The target is valyl-tRNA synthetase from Vibrionaceae.

Target sequence: MNKVKMAIVAGSLMLATGHAYAVSDSAKIGANAGAMIYCYEHVASPSQHAKYKLLKLNTYDEYKKLPDGARAKALVVKKAAEDGDYLGDRLDKGRCDSLRKMLYIKYN

Starting minibinder sequence: SKLTPEEREALKRKTVEARKRHLRLLARVNGVYARVYDSVLEELRRMLEEGSDEAVEAIFRAVAELVEEAEAALQ

A model of the two together, with the target as the first chain:
Amino acid sequence: MNKVKMAIVAGSLMLATGHAYAVSDSAKIGANAGAMIYCYEHVASPSQHAKYKLLKLNTYDEYKKLPDGARAKALVVKKAAEDGDYLGDRLDKGRCDSLRKMLYIKYN
Amino acid sequence: SKLTPEEREALKRKTVEARKRHLRLLARVNGVYARVYDSVLEELRRMLEEGSDEAVEAIFRAVAELVEEAEAALQ
């Protein structure tokens, strides 16, 4: 069995489930940064734009401060969340609302 | 090592290219990350171009560790 094929299967399982990596602080930091971009662009009502924009900036700042290796690992999770896939869950209004409230508490 | 500086750099480039191919294959297998593959590669490319030698090494190590962790999870 080719090592490349084994790594592909393992990487897919890890990314699809996200369990081991998804519990790490760096993965969550990446996912939150991506989620605030998605929620700001696709979900926010006009009255919510300012709060999502602030959280987008705060989450991105935390992501950019990750050590380079951790940031590279978090990059994949962040880009998935920017596309609406938050650690395996599809972002919708309900999830964006929950994240917004939780992140507001985190930064305030 | 008995490698010349030029031979060492060529080996490093080949290692980087092999890891890039590996990452693309992983993204292709996972449907979610297949959609964002090019965006991930573009951002990773920028991190490597803007990074110090130490930061670049940390990034390559992190990619290698991710592959090893994935392999270990299959056992």

All structures here are computed, and every verdict on binding comes from a prediction of the interface, not a measurement.

## Variant 1

The starting binder, our template, receives tryptophan in place of Tyr33 and valine in place of Leu44, both in helix 2. The predicted effect is negative. An aromatic ring grows and an aliphatic side chain shrinks, but neither design docks convincingly, so contacts cannot explain the loss.

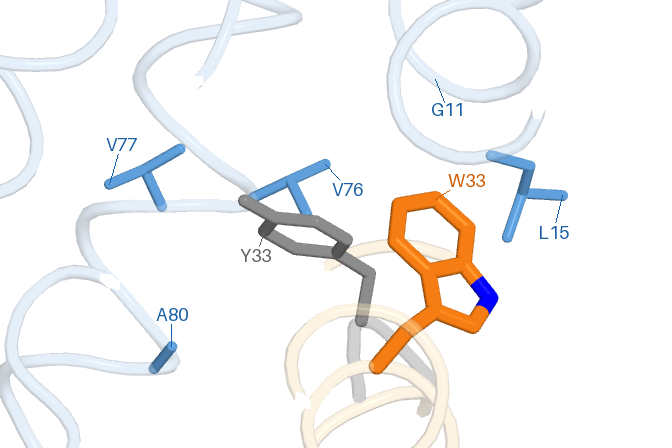
Tryptophan (orange) in place of Tyr33 (gray), with target residues including Leu15, Val76 and Ala80 (blue). Only one of the repeated predictions is pictured each time, with dashes for its possible hydrogen bonds; the discussion ignores those that don't recur across predictions.

## Variant 2

Helix 2 takes glycine in place of Ser39, and helix 3 tyrosine in place of Glu65. Predicted affinity decreases. Glycine generally destabilizes helices, though without a dependable model of the complex the cause stays open.

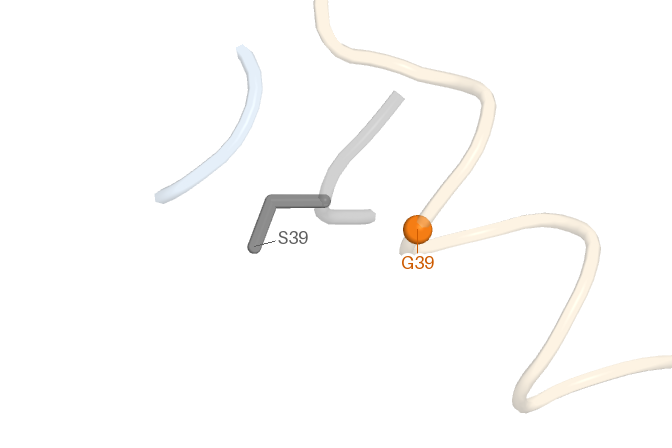
Glycine in place of Ser39, with no target residue near enough to draw.

## Variant 3

Tyrosine in place of Glu65 returns, now with valine in place of Ser39. This pair is also predicted to diminish binding. The shared loss of glutamate may matter, but that edit is never tested alone, and the binder's placement remains uncertain.

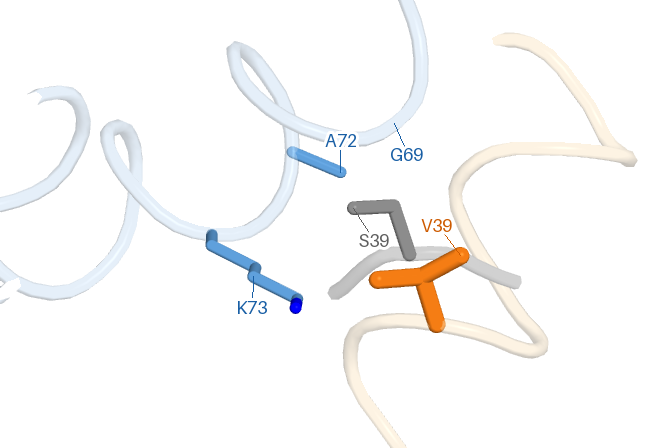
Valine in place of Ser39, with target Gly69, Ala72 and Lys73.

## Variant 4

The edits are isoleucine in place of loop residue Asn30 and tyrosine in place of Val32 in helix 2. Their predicted effect is negative. Both add nonpolar surface, yet no clear binding arrangement emerges to interpret.

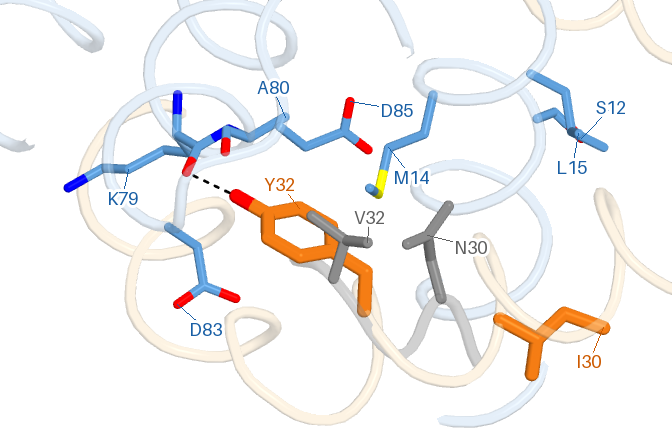
Isoleucine in place of Asn30 and tyrosine in place of Val32, with target residues including Ala80, Asp83 and Asp85.

## Variant 5

With leucine in place of Met47 in helix 2 and tyrosine in place of Ala70 in helix 3, predicted affinity decreases. One side chain becomes branched and the other much larger; their contacts are too uncertain to supply a reason.

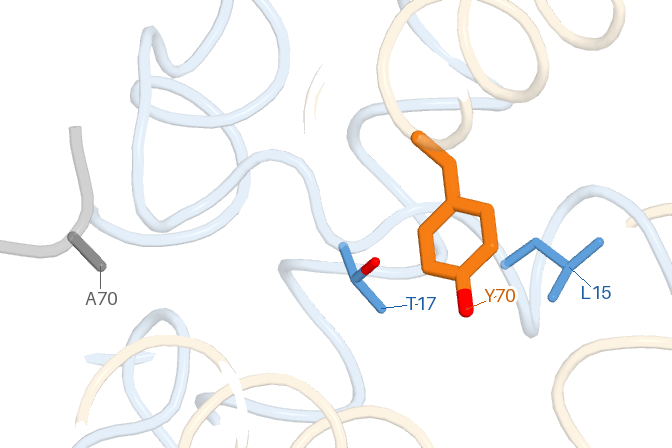
Tyrosine in place of Ala70, with target Leu15 and Thr17.

## Variant 6

Phenylalanine in place of Leu25 in helix 1, together with lysine in place of Ala58 in helix 3, is predicted to diminish binding. Adding a ring and a positive charge leaves the docking unresolved. The starting binder remains the template.

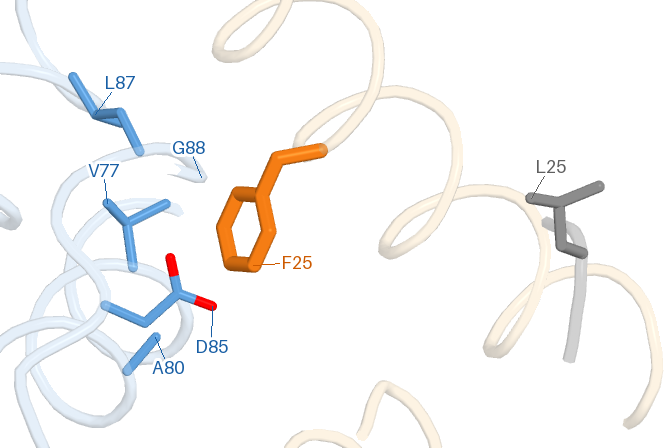
Phenylalanine in place of Leu25, with target residues including Val77, Ala80 and Leu87.

## Variant 7

Helix 1 receives tyrosine in place of His22 and phenylalanine in place of Leu23. Predicted affinity increases sharply, and this variant becomes the template.

The binder now has a credible position on the target. Its Tyr22 grazes target Leu13, Ala16 and Thr17, while its Phe23 brushes target Val76. Aromatic rings plausibly suit this largely nonpolar surface, but such light contacts hardly explain so large a gain, and neither edit can be credited alone.

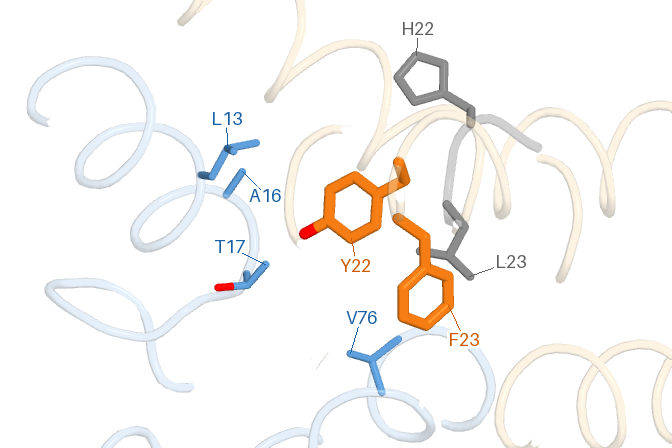
Tyrosine in place of His22 and phenylalanine in place of Leu23, with target Leu13, Ala16, Thr17 and Val76.

## Variant 8

Methionine in place of loop residue Leu3 accompanies glutamate in place of Met47 in helix 2. The predicted effect is strongly negative.

In the template, Leu3 has no lasting contact, whereas Met47 rests against target Arg71 and Ala72. The variant no longer docks reliably. Although glutamate could pair with arginine, a likely reading is that a charged group substitutes poorly for methionine's nonpolar packing.

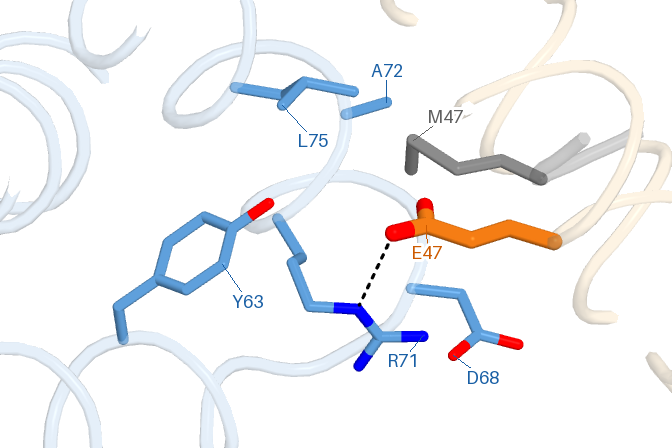
Glutamate in place of Met47, with target residues including Asp68, Arg71 and Ala72.

## Variant 9

Glutamate in place of Arg46 in helix 2 and alanine in place of Leu74 in helix 3 are predicted to diminish binding greatly.

The template's Leu74 lies against target Val9, while its Arg46 has no regular target partner. After the edits, the binder's placement becomes uncertain. Trimming the leucine may remove useful packing, though the charge reversal could also contribute.

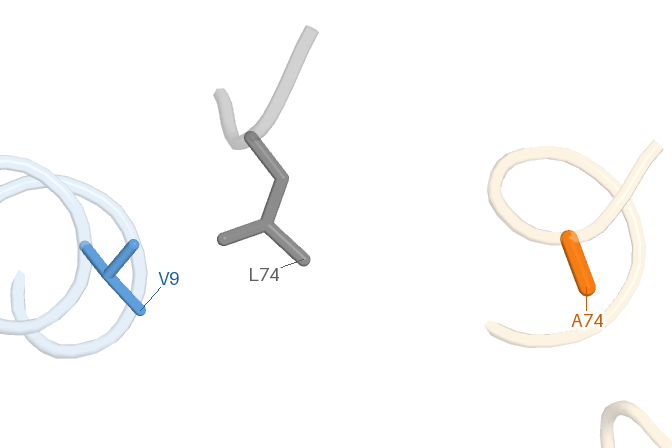
Alanine in place of Leu74, overlaid on the template's pose, with target Val9.

## Variant 10

Helix 1 takes arginine in place of Leu25, and helix 3 methionine in place of Glu69. Predicted affinity decreases.

Binder Leu25 and Glu69 only skim target Leu13 and Ala16, respectively. In the variant the binder moves, its Arg25 finds no stable partner, and its Met69 meets target Ala20. That new packing apparently does not offset the other changes.

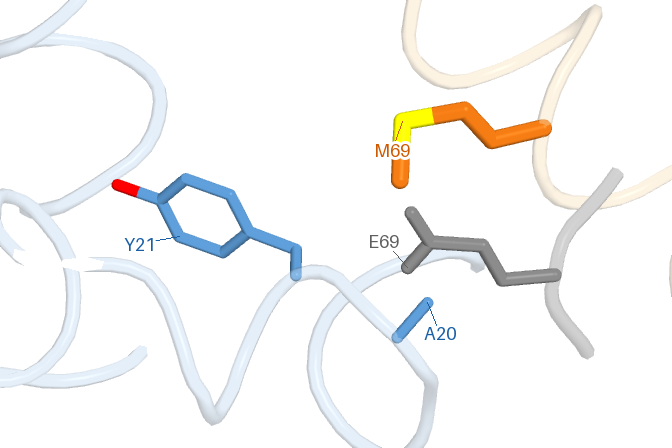
Methionine in place of Glu69, with target Ala20 and Tyr21.

## Variant 11

Methionine in place of Arg19 in helix 1 comes with phenylalanine in place of Ile59 in helix 3. The pair is predicted to boost binding greatly, and both edits join the template.

Binder Arg19 hydrogen-bonds to the backbone of target Ala72; Met19 instead packs against target Val76. Binder Ile59 contacts target Asp68 and Ala72, of which Phe59 keeps Asp68. The binder also repositions, bringing its Tyr22 onto target Val76 and its Tyr33 onto target Ala80. Meanwhile, binder Val29, Met47 and Leu74 leave target Ala10, Arg71 and Val9, respectively.

The gain may come from gathering nonpolar side chains around target Val76, shielding it from water. Each edit's share is unknown.

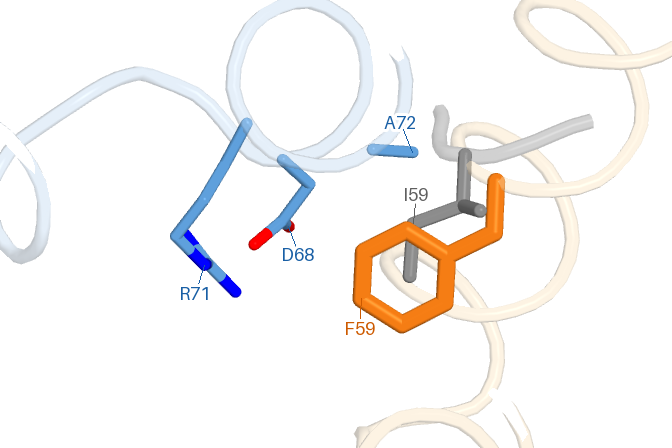
Phenylalanine in place of Ile59, with target Asp68, Arg71 and Ala72.

## Variant 12

With phenylalanine in place of Leu26 in helix 1 and lysine in place of Tyr33 in helix 2, predicted affinity is essentially unchanged. The template stays.

Binder Phe26 loses the leucine's contact with target Val9. Binder Lys33 gives up the tyrosine's packing against target Val9, Val76 and Ala80, and forms a salt bridge with target Asp83, close to the like charge of target Arg90. Elsewhere, binder Val40, Glu43 and Phe59 gain contacts while binder Asn30 and Val32 lose some. These exchanges seem to cancel.

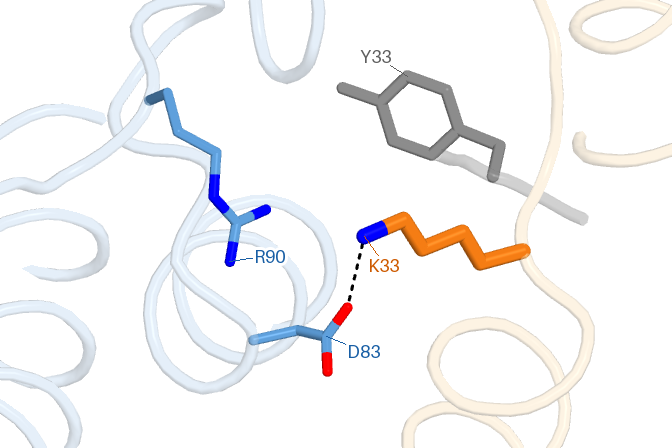
Lysine in place of Tyr33, with target Asp83 and Arg90.

## Variant 13

Helix 3 receives glutamine in place of Glu69 and leucine in place of Ala73. The predicted effect is roughly neutral, and neither edit is kept.

Binder position 69 trades a glancing contact with target Lys73 for equally faint ones with target Gly11 and Met14. Binder Leu73 settles against target Ile8, which alanine scarcely reaches, and binder Phe59 picks up target Ala72. Extra packing need not improve a prediction.

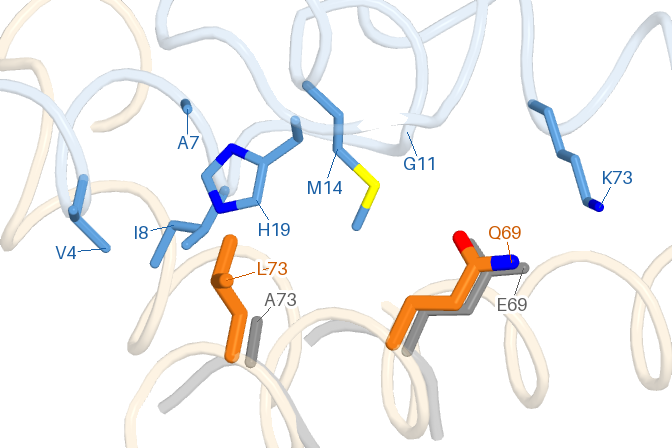
Glutamine in place of Glu69 and leucine in place of Ala73, with target residues including Ile8, Gly11, Met14 and Lys73.

## Variant 14

The edits are valine in place of Phe23 in helix 1 and leucine in place of Arg35 in helix 2. Predicted affinity holds about level, so the template is retained.

Binder Val23 loses the ring's contact with target Val76. Binder Leu35 merely brushes target Asp83, giving up arginine's salt bridge but also removing a positive charge near target Arg90. Binder Ser39 loses its hydrogen bond to target Lys79, while binder Met47 and Phe59 gain packing. Reduced repulsion and new packing may balance the losses.

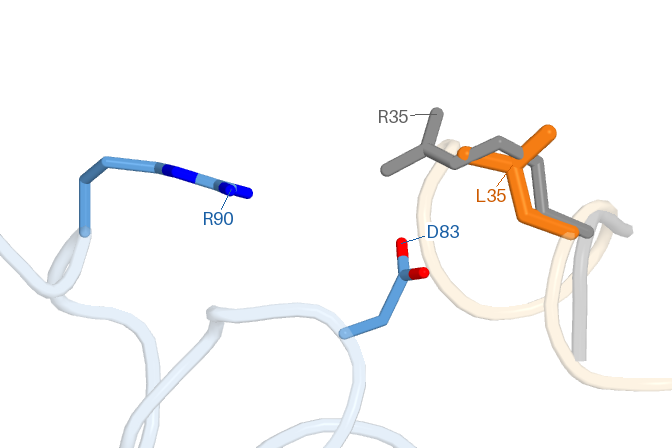
Leucine in place of Arg35, with target Asp83 and Arg90.

## Variant 15

Helix 1 takes lysine in place of Val29, and helix 3 phenylalanine in place of Ala62. Predicted affinity decreases steeply.

Binder Val29 nestles against target Lys5 and Val9; Lys29 holds neither. Binder Ala62 fits against target Gly69 and Lys73, whereas Phe62 retains only the glycine. The binder shifts and, despite some new packing elsewhere, loses the salt bridge from its Glu65 to target Lys73 and the contact of its Met47 with target Ala72. Repulsion from target Lys5 and crowding at target Gly69 are both plausible causes.

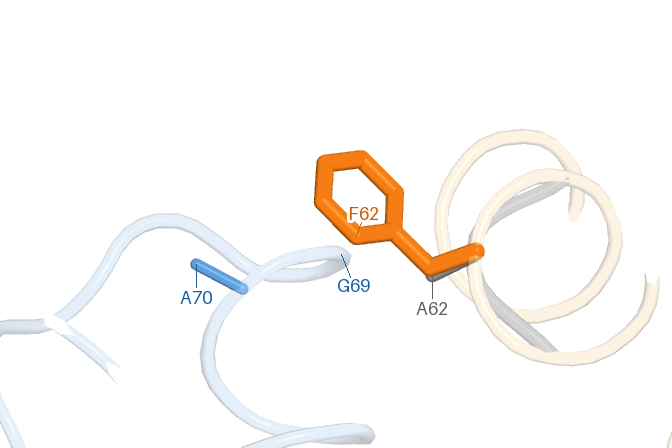
Phenylalanine in place of Ala62, with target Gly69 and Ala70.

## Variant 16

Methionine in place of loop residue Leu3 returns, alongside isoleucine in place of Val56 in helix 3. The predicted effect is about neutral, and the template stands.

Neither position engages the target consistently, before or after. Tolerance of binder Met3 here points to glutamate in place of Met47 as the likelier cause of the loss in variant 8.

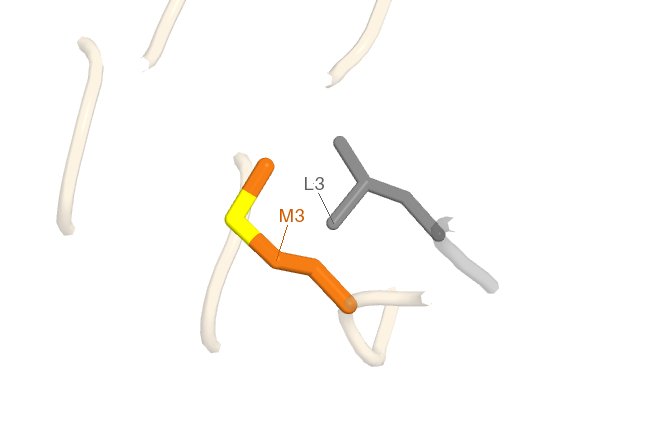
Methionine in place of Leu3, with no target residue within drawing range.

## Variant 17

Tyrosine in place of Phe59 and leucine in place of Ala62, both in helix 3, are predicted to diminish binding severely.

Binder Tyr59 keeps the packing against target Asp68, adds target Ala72, and hydrogen-bonds to target Asp68 and Arg71. Binder Leu62 touches target Gly69 and Lys73, as alanine does. These contacts do not explain the loss. The binder does move, however, perhaps because leucine needs more room between the facing helices.

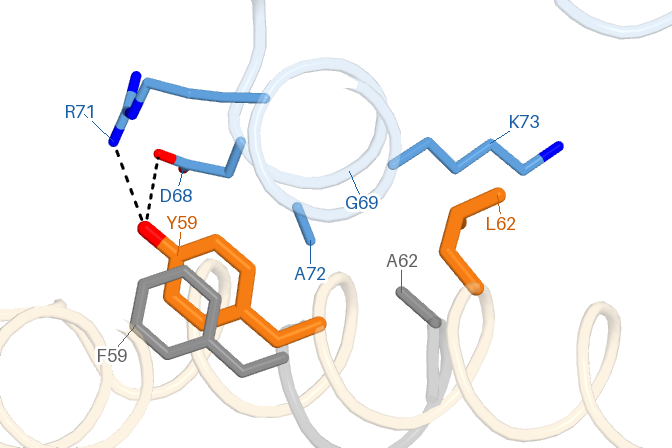
Tyrosine in place of Phe59 and leucine in place of Ala62, with target Asp68, Gly69, Arg71, Ala72 and Lys73.

## Variant 18

Methionine in place of Val29 in helix 1 accompanies arginine in place of Ala62 in helix 3. The predicted effect is heavily negative.

The template's packing against target Lys5, Val9, Gly69 and Lys73 gives way to an unreliable docking. Both side chains are longer, and arginine could bring positive charge near target Lys73, so crowding or repulsion may be responsible.

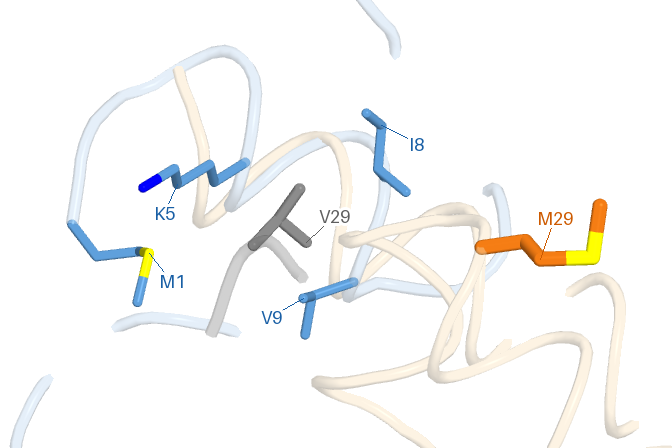
Methionine in place of Val29, overlaid on the template's pose, with target Met1, Lys5, Ile8 and Val9.

## What the predictions favor

The best design is variant 11, carrying Met19, Tyr22, Phe23 and Phe59, with predicted binding far above that of the start.

Final sequence: SKLTPEEREALKRKTVEAMKRYFRLLARVNGVYARVYDSVLEELRRMLEEGSDEAVEAFFRAVAELVEEAEAALQ

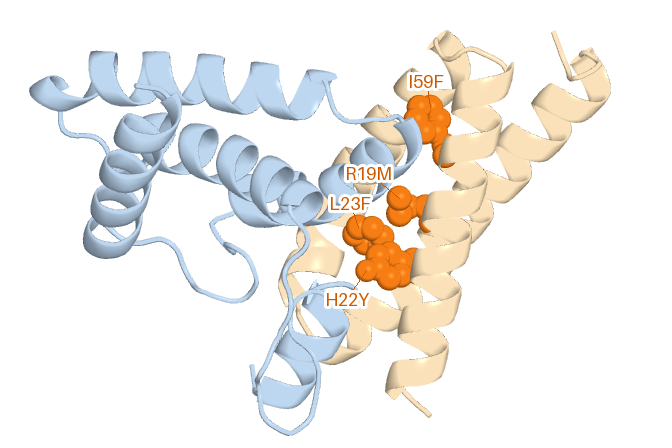
The final complex, target pale blue and binder pale orange, with side chains that differ from the start as orange spheres.

The predictions favor nonpolar cover for target Val76, supplied by binder Met19, Tyr22, Phe23 and Tyr33, and for target Val9, supplied by binder Leu26, Val29 and Tyr33. Binder Val32, Val36, Val40 and Met47 extend the packing along the target helix from Ala72 to Asp83, while binder Phe59 lies against target Asp68.

Polar partners complete the modelled interface: binder Asn30, Arg35, Ser39 and Glu65 pair with target Asp85, Asp83, Lys79 and Lys73, respectively. Not every contact appears essential, since binder positions 23, 26, 33 and 35 tolerate the paired edits tried.

The predictions also favor a small residue at binder position 62, a compact nonpolar one at 29 and methionine at 47. They argue against bulk at 62, long side chains at 29 and negative charge at 47, although each warning rests on paired edits. The most consistent concerns binder Ala62, facing target Gly69: every variant that enlarges it is predicted to bind far more weakly.